Varying a nanobody against a bacterial monooxygenase

The target is an antibiotic biosynthesis monooxygenase from an Alphaproteobacteria bacterium, possibly one domain of the full protein. The site is a mostly helical patch bordered by strand residues, and the binder is a nanobody. Every structure and binding effect here is computed, and none is measured.

Target sequence: MGGEPMLIVTGEIEIDPAAAEALRAAALPMMEATAREPGCRFYRFYQDVGRPGVFRVYEEWESQADLDAHMTTPHMAEWRRALGEIGVRRRQVRILSGATVREL

Starting nanobody: EVQLQESGGGLVQAGGSLRLSCAASGSISRINLSGWYRQAPGKQREVVAVILNTGALGYVDSVKGRFTISRDNAKNTVYLQMNSLKPEDTAVYYCNVADVYDMYPEEWGKGTLVTVSS

Predicted starting complex, target first:
């Protein structure tokens, strides 16, 4: 594993289930661009199997500086704009630090 | 709630400069991301520049080296210094502020028109 502990960013975003396709359409290009960012180890959205309007993001970053740079990218700005049009009913996203990774 | 007041737009010749200001008031304690967006006629609103409370900055490629975003925390004001303006910079410019960790823009300004004549 890398020298510094990674950051994990994960949480839920809830939208009107009728807008799920709009969220998928906005998320795909954002995930593609994010995957090319320095320090991005993993970045993916998942739809809750029992709640079609609930999505979970899971992200792994090498450092806080990489995460800060991510927040200022044009693709994140477009993602925020798209979420504003879709309408977010609820969100809770957290940064977890101090984790180490071991393969099982 | 948050109120945003943009100012500084106007008509300017190509090559000229303008400085936009966006003053925030109200329930602003959770704001940690500020930015400028623009919308030209018939086009989708696009990001121009953003600034995070940590000092991290981002610009769209078309404005890099010409525009500078900055923030005065004492005045709760974000600025966009626009130099070497081009006709393609003509747009309504909008201020936006958010708590970046909620991953949801909170408030938008009403916009200020910038017209760059050739």
């Amino acid at each position: 594993m890398g020298g510094e502990p990674m950051l994990i960013v994960t949480g839920e975003i809830e939208i009107d289930p009728a807008a799920a396709e709009a969220l998928r359409a906005a998320a795909l290009p954002m995930m593609e661009a994010t995957a090319r960012e320095p320090g991005c180890r993993f970045y993916r959205f998942y739809q809750d199997v029992g709640r079609p309007g609930v999505f979970r993001v899971y992200e792994e970053w090498e450092s806080q500086a990489d995460l800060d740079a991510h927040m200022t990218t044009p693709h994140m700005a477009e993602w925020r704009r798209a979420l504003g049009e879709i309408g977010v009913r609820r969100r809770q996203v957290r940064i977890l630090s101090g984790a180490t990774v071991r393969e099982l | 709630e948050v109120q945003l007041q943009e100012s500084g737009g106007g008509l300017v010749q190509a090559g000229g400069s303008l400085r936009l200001s966006c003053a925030a008031s109200g329930s602003i304690s959770r704001i940690n991301l500020s930015g400028w967006y623009r919308q030209a006629p018939g086009k989708q609103r696009e990001v121009v520049a953003v600034i995070l409370n940590t000092g991290a900055l981002g610009y769209v490629d078309s404005v890099k080296g010409r525009f500078t975003i900055s923030r005065d925390n004492a005045k709760n004001t974000v600025y966009l210094q626009m130099n070497s303006l081009k006709p393609e910079d003509t747009a309504v410019y909008y201020c936006n502020v958010a708590d970046v960790y909620d991953m949801y823009p909170e408030e938008w300004g009403k916009g200020t028109l910038v017209t760059v004549s050739s």

Numbering runs sequentially along each chain, not by an antibody scheme. At the start, the nanobody's CDR2 loop covers target D68 and T72, CDR3 meets target M71, R91 and I95, and L33 in CDR1 rests against target R80. Framework residues lie over target P74 and A77. Each variant is compared with the working design, the best so far.

Q: What does L57→T + M103→G do?

A: Computed binding holds about level, so the working design stays. In CDR2, T57 keeps leucine's hydrogen bond to target T72, which uses the binder's backbone. In CDR3, methionine grazes target W79, L83 and R91, and glycine only R91. Binder A56 loses its contact with target D68.

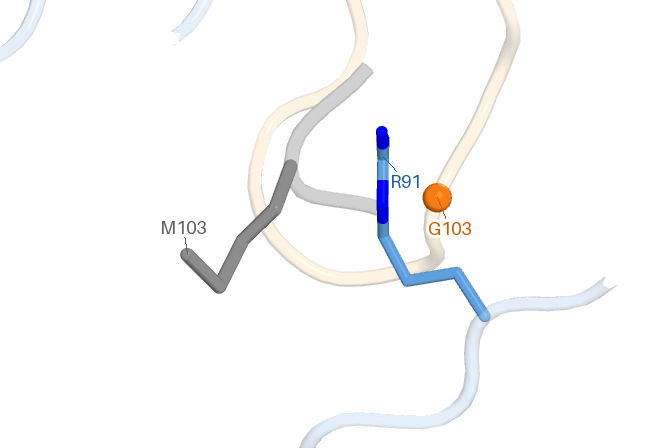
M103→G near target R91, with the old binder laid onto the new pose, the old side chain gray, the new orange and target residues blue. In every panel, a dashed line is a polar contact in that particular model; some don't hold up in repeat predictions, and the text doesn't count them.

Q: How does A56→G + Y104→R fare?

A: Computed binding goes down. Losing the methyl at CDR2 position 56 trades packing on target D68 for a faint touch on T72. In CDR3, tyrosine brushes target R91, while arginine finds no lasting partner, perhaps because like charges repel. Either substitution could be responsible.

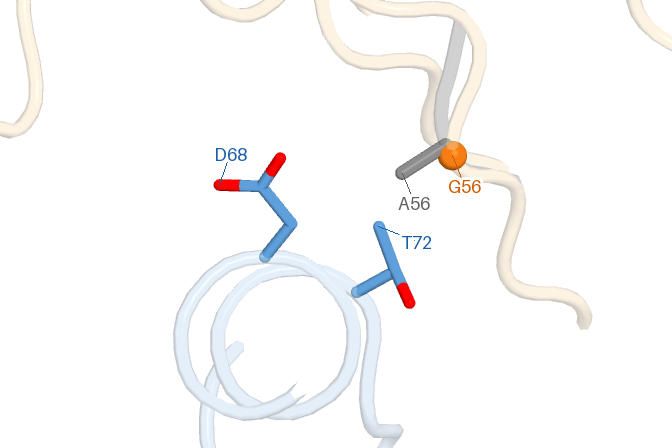
A56→G with target D68 and T72.

Q: What happens with G58→A?

A: It sends computed binding down. This CDR2 glycine lightly touches target T72, and with alanine the nanobody cannot be placed reliably. The spot may lack room for a methyl, or need glycine's backbone freedom.

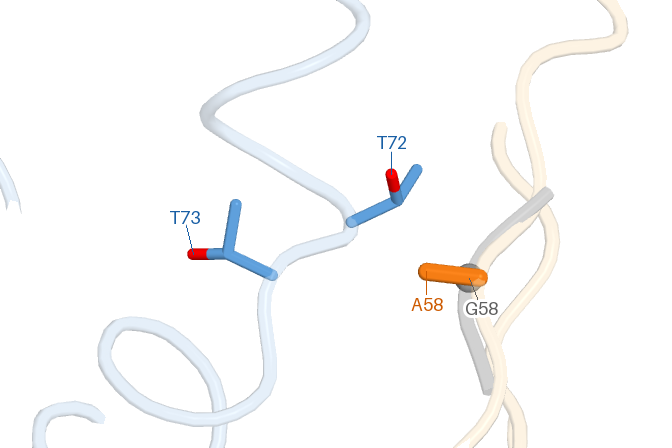
G58→A laid onto the earlier design's pose, with target T72 and T73.

Q: And G58→D?

A: Computed binding goes down here too, and the pose is again uncertain. Since a small nonpolar group and an acid both fare worse beside target T72, the likely problem is having a side chain at all.

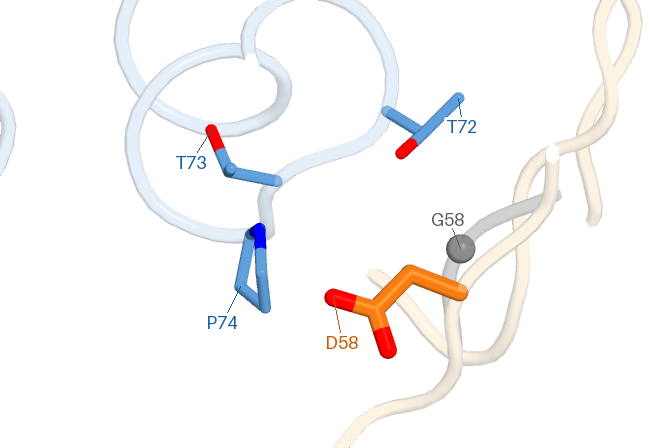
G58→D with target T72, T73 and P74.

Q: What comes of V50→L + Y101→F?

A: Computed binding goes up, and this becomes the working design. The longer leucine in CDR2 still sits against target T72. In CDR3, tyrosine's packing on target M71 and I95 gives way to a hydrogen bond from the backbone of F101 to target R91. This pair cannot show which substitution helps.

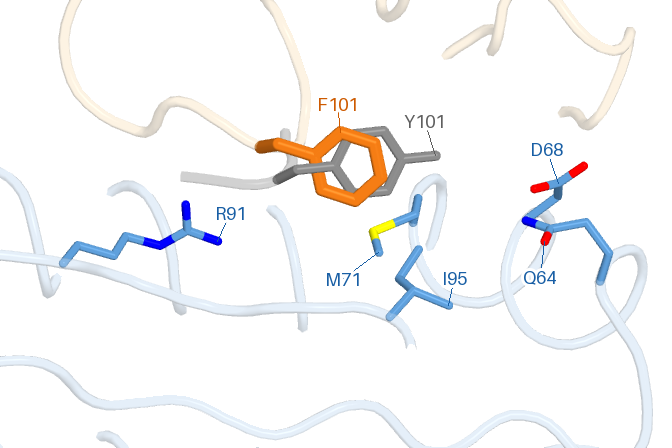
Y101→F with target D68, M71, R91 and I95.

Q: What about L33→I + Y59→Q?

A: Computed binding goes down sharply. Isoleucine, branched nearer the backbone, meets target T72 where leucine meets R80. CDR2 position 59 only skims target P74 either way. Binder G58 and V60 gain contacts, but T54 stops packing on target D68 and M103 on R91, suggesting a shifted interface.

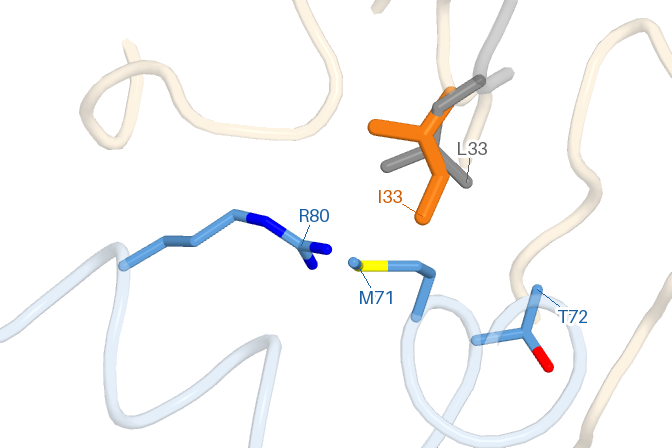
L33→I with target M71, T72 and R80.

Q: Where does L50→H + F101→W lead?

A: Down goes computed binding. Histidine reaches target A77 as well as T72, and tryptophan packs against target M71 and I95 while keeping the backbone bond to R91. Binder G58 also bonds to target T72. These added contacts do not explain the decline.

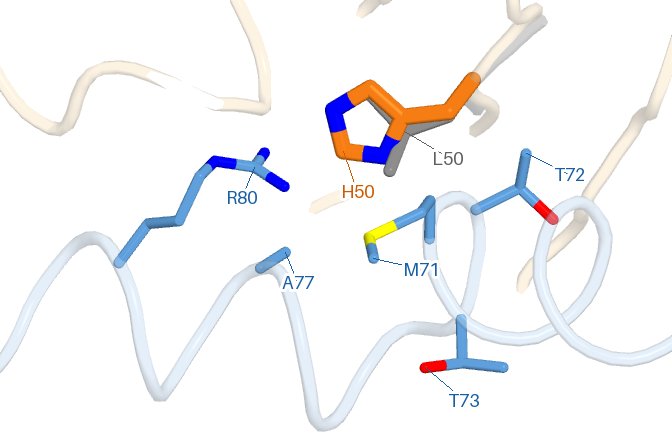
L50→H with target M71, T72, A77 and R80.

Q: What does L33→W do?

A: Computed binding goes far down. Leucine's contact with target R80 gives way to an unresolved binding arrangement. Tryptophan can stack on arginine, but its rigid double ring may be too large here.

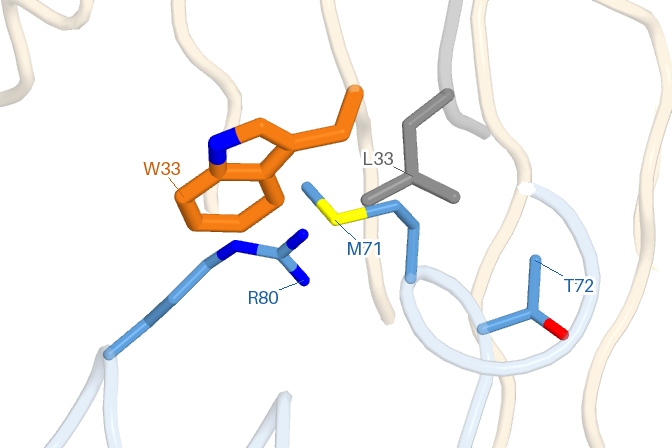
L33→W with target M71, T72 and R80.

Q: And L33→Y?

A: Again computed binding goes down steeply, with no dependable pose. A single ring does not replace leucine beside target R80 either, which suggests that shape matters at this CDR1 position.

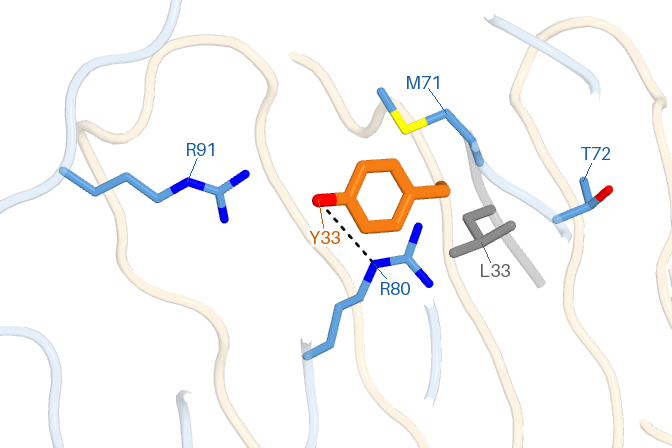
L33→Y with target M71, T72, R80 and R91.

Q: How does L57→A fare?

A: Computed binding goes up, and the working design takes the alanine. Position 57 now only grazes target T72, and the backbone hydrogen bond passes to binder G58. A smaller side chain may let CDR2 settle differently, though the G58 bond also appears in variants that fare worse.

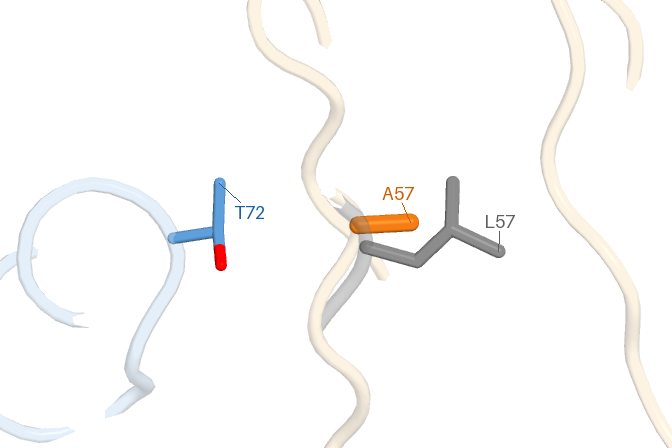
L57→A with target T72.

Q: What does L33→W do with A57 in place?

A: It takes computed binding far down. Leucine's packing on target R80 is again replaced by an uncertain pose, so trimming CDR2 does not appear to make room for the ring.

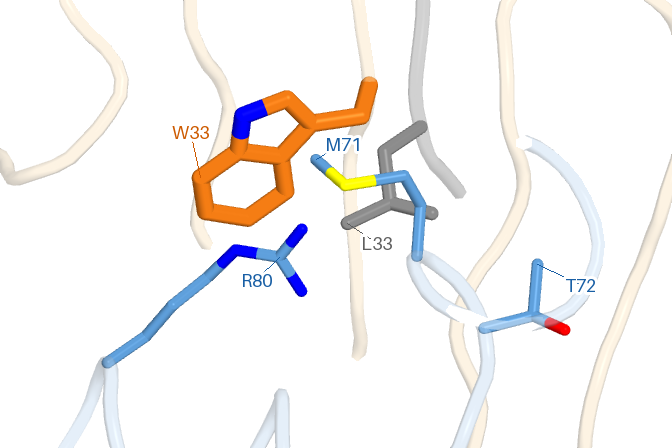
L33→W with target M71, T72 and R80.

Q: What follows from M103→G + P105→A?

A: Computed binding goes up, and both substitutions join the working design. Methionine's slight touch on target R91 disappears, and neither new CDR3 residue holds a contact. Their neighbors gain instead: binder F101 packs against target M71, and Y104 against R91. A more flexible loop may let these rings settle. M103→G gave no gain alongside L57→T, but P105→A is not tested alone, so credit stays with the pair.

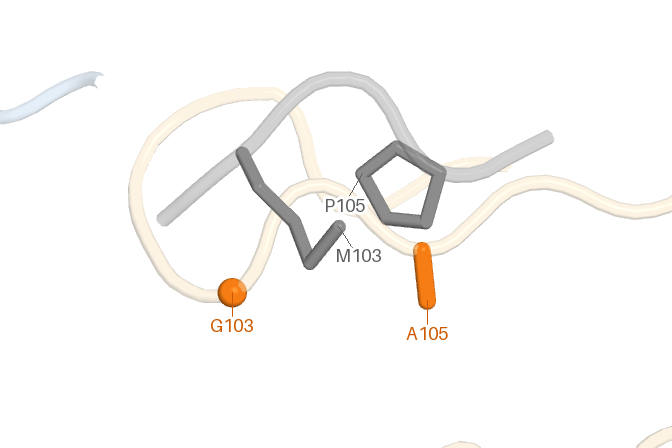
M103→G + P105→A, with the old binder laid onto the new pose and no target residue close enough to draw.

Q: And L33→W with this CDR3?

A: Computed binding goes down heavily. Leucine now only brushes target M71, T72 and R80, yet tryptophan still leaves the pose in doubt. A lightly contacting residue does not necessarily have space to spare.

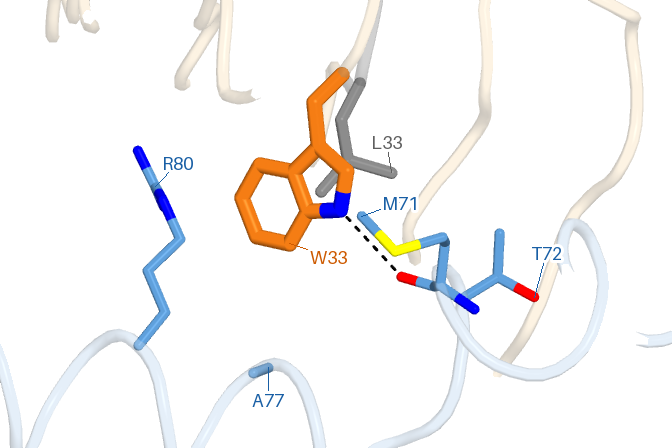
L33→W with target M71, T72, A77 and R80.

Q: What happens with L50→S + F101→Y?

A: The pair drives computed binding far down. Serine still meets target T72, but with much less nonpolar surface. Tyrosine keeps target M71, adds I95 and hydrogen-bonds to D68, while binder T54 stops packing on D68.

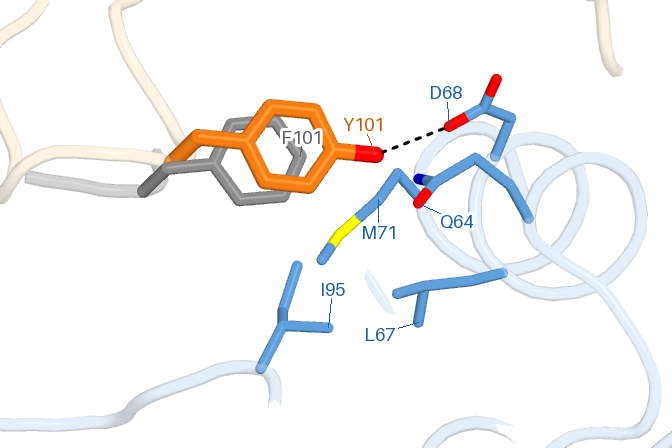
F101→Y with target D68, M71 and I95.

Q: What about A56→V + F101→Y?

A: Computed binding goes down. Valine rests on target D68 as alanine does, and tyrosine bonds to D68 while staying on M71. Binder T54 loses both its hydrogen bond and its packing there, so the new arrangement may come at its expense.

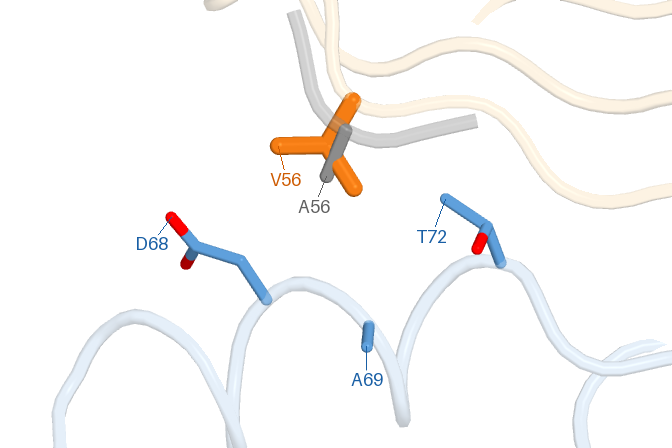
A56→V with target D68, A69 and T72.

Q: What does F101→Y do alone?

A: Computed binding goes down, which isolates a preference for phenylalanine in this design. Both rings lie against target M71, but binder T54 again loses its packing on target D68. The hydroxyl may disturb that corner, whether or not it finds a bonding partner.

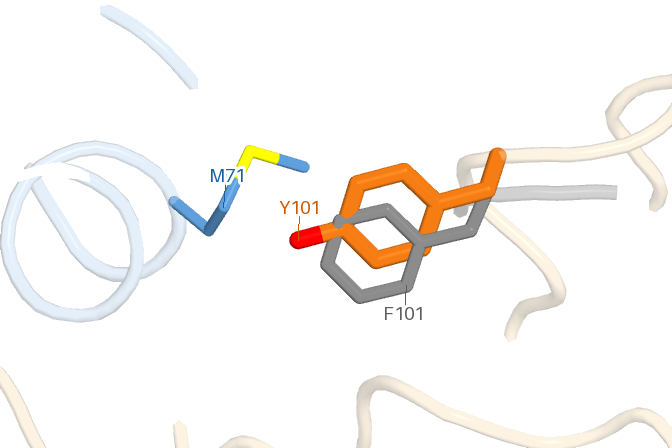
F101→Y with target M71.

Q: How does Y59→N + Y104→F fare?

A: Computed binding goes down by a wide margin. Asparagine keeps a faint touch on target P74 but not T72, and the ring at 104 moves from target R91 to V88. Binder G58 loses its bond to target T72, and T54 its packing on D68. Either tyrosine could matter.

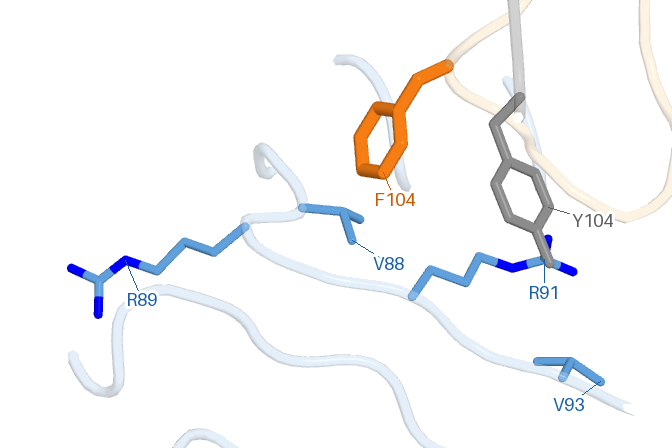
Y104→F with target V88, R89, R91 and V93.

Q: What comes of L33→W + A56→V?

A: Computed binding goes far down. No trustworthy pose shows what replaces the light contacts of binder L33 or the packing of A56 on target D68. Tryptophan alone does the same, so this says little about valine.

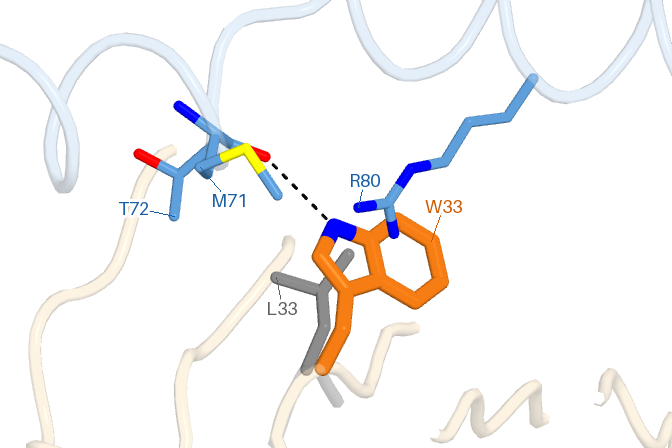
L33→W with target M71, T72 and R80.

Q: And L33→W + L50→S?

A: This also takes computed binding far down. Tryptophan now has a defined place, against target R80 and bonded to the backbone of M71, perhaps because serine frees space. Serine bonds to the backbone of target T72, and binder Y37 and N96 bond to target A77 and R80, respectively. However, binder T54 loses its packing on target D68 and G58 its bond to T72, and the new bonds apparently do not compensate.

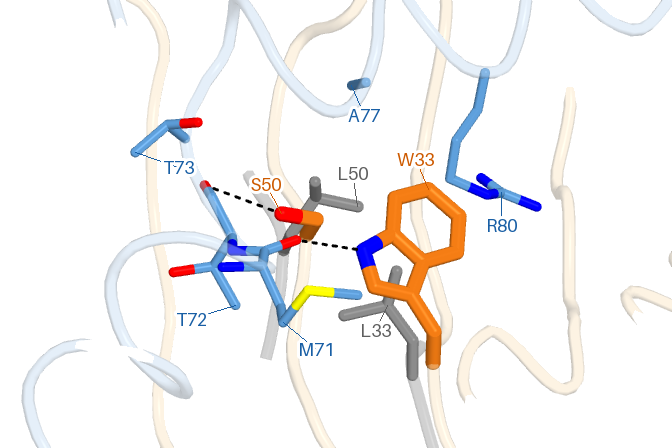
L33→W + L50→S with target M71, T72, T73, A77 and R80.

The best design overall carries V50→L + L57→A + Y101→F + M103→G + P105→A. Its computed binding is far above the start's, and its interface is predicted with confidence.

Final nanobody: EVQLQESGGGLVQAGGSLRLSCAASGSISRINLSGWYRQAPGKQREVVALILNTGAAGYVDSVKGRFTISRDNAKNTVYLQMNSLKPEDTAVYYCNVADVFDGYAEEWGKGTLVTVSS

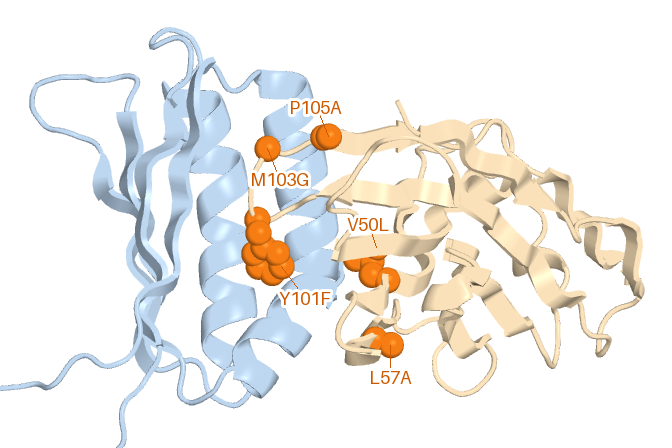
The final complex, with the target pale blue, the binder pale orange and side chains that differ from the start as orange spheres.

The predictions favor a binder that covers the helical patch with compact, mostly nonpolar side chains. Target D68 takes a hydrogen bond from binder T54, flanked by L52 and a small A56. Target T72 takes binder L50 and a backbone bond from G58, with alanine preferred to leucine at 57. Target M71 is covered by binder L52, V100 and F101, with V100 also reaching target R80. Binder V47 lies over target P74 and A77, and Y104 against target R91, possibly helped by the flexibility of G103 and A105.

The predictions also favor keeping binder L33 and avoiding aromatic rings there, alanine or aspartate at 58, and tyrosine at 101. Polar replacements at 50 and 59 fare poorly too, though they are tested only in pairs. Extra hydrogen bonds are no guarantee of a computed gain, especially when binder T54 loosens its hold on target D68.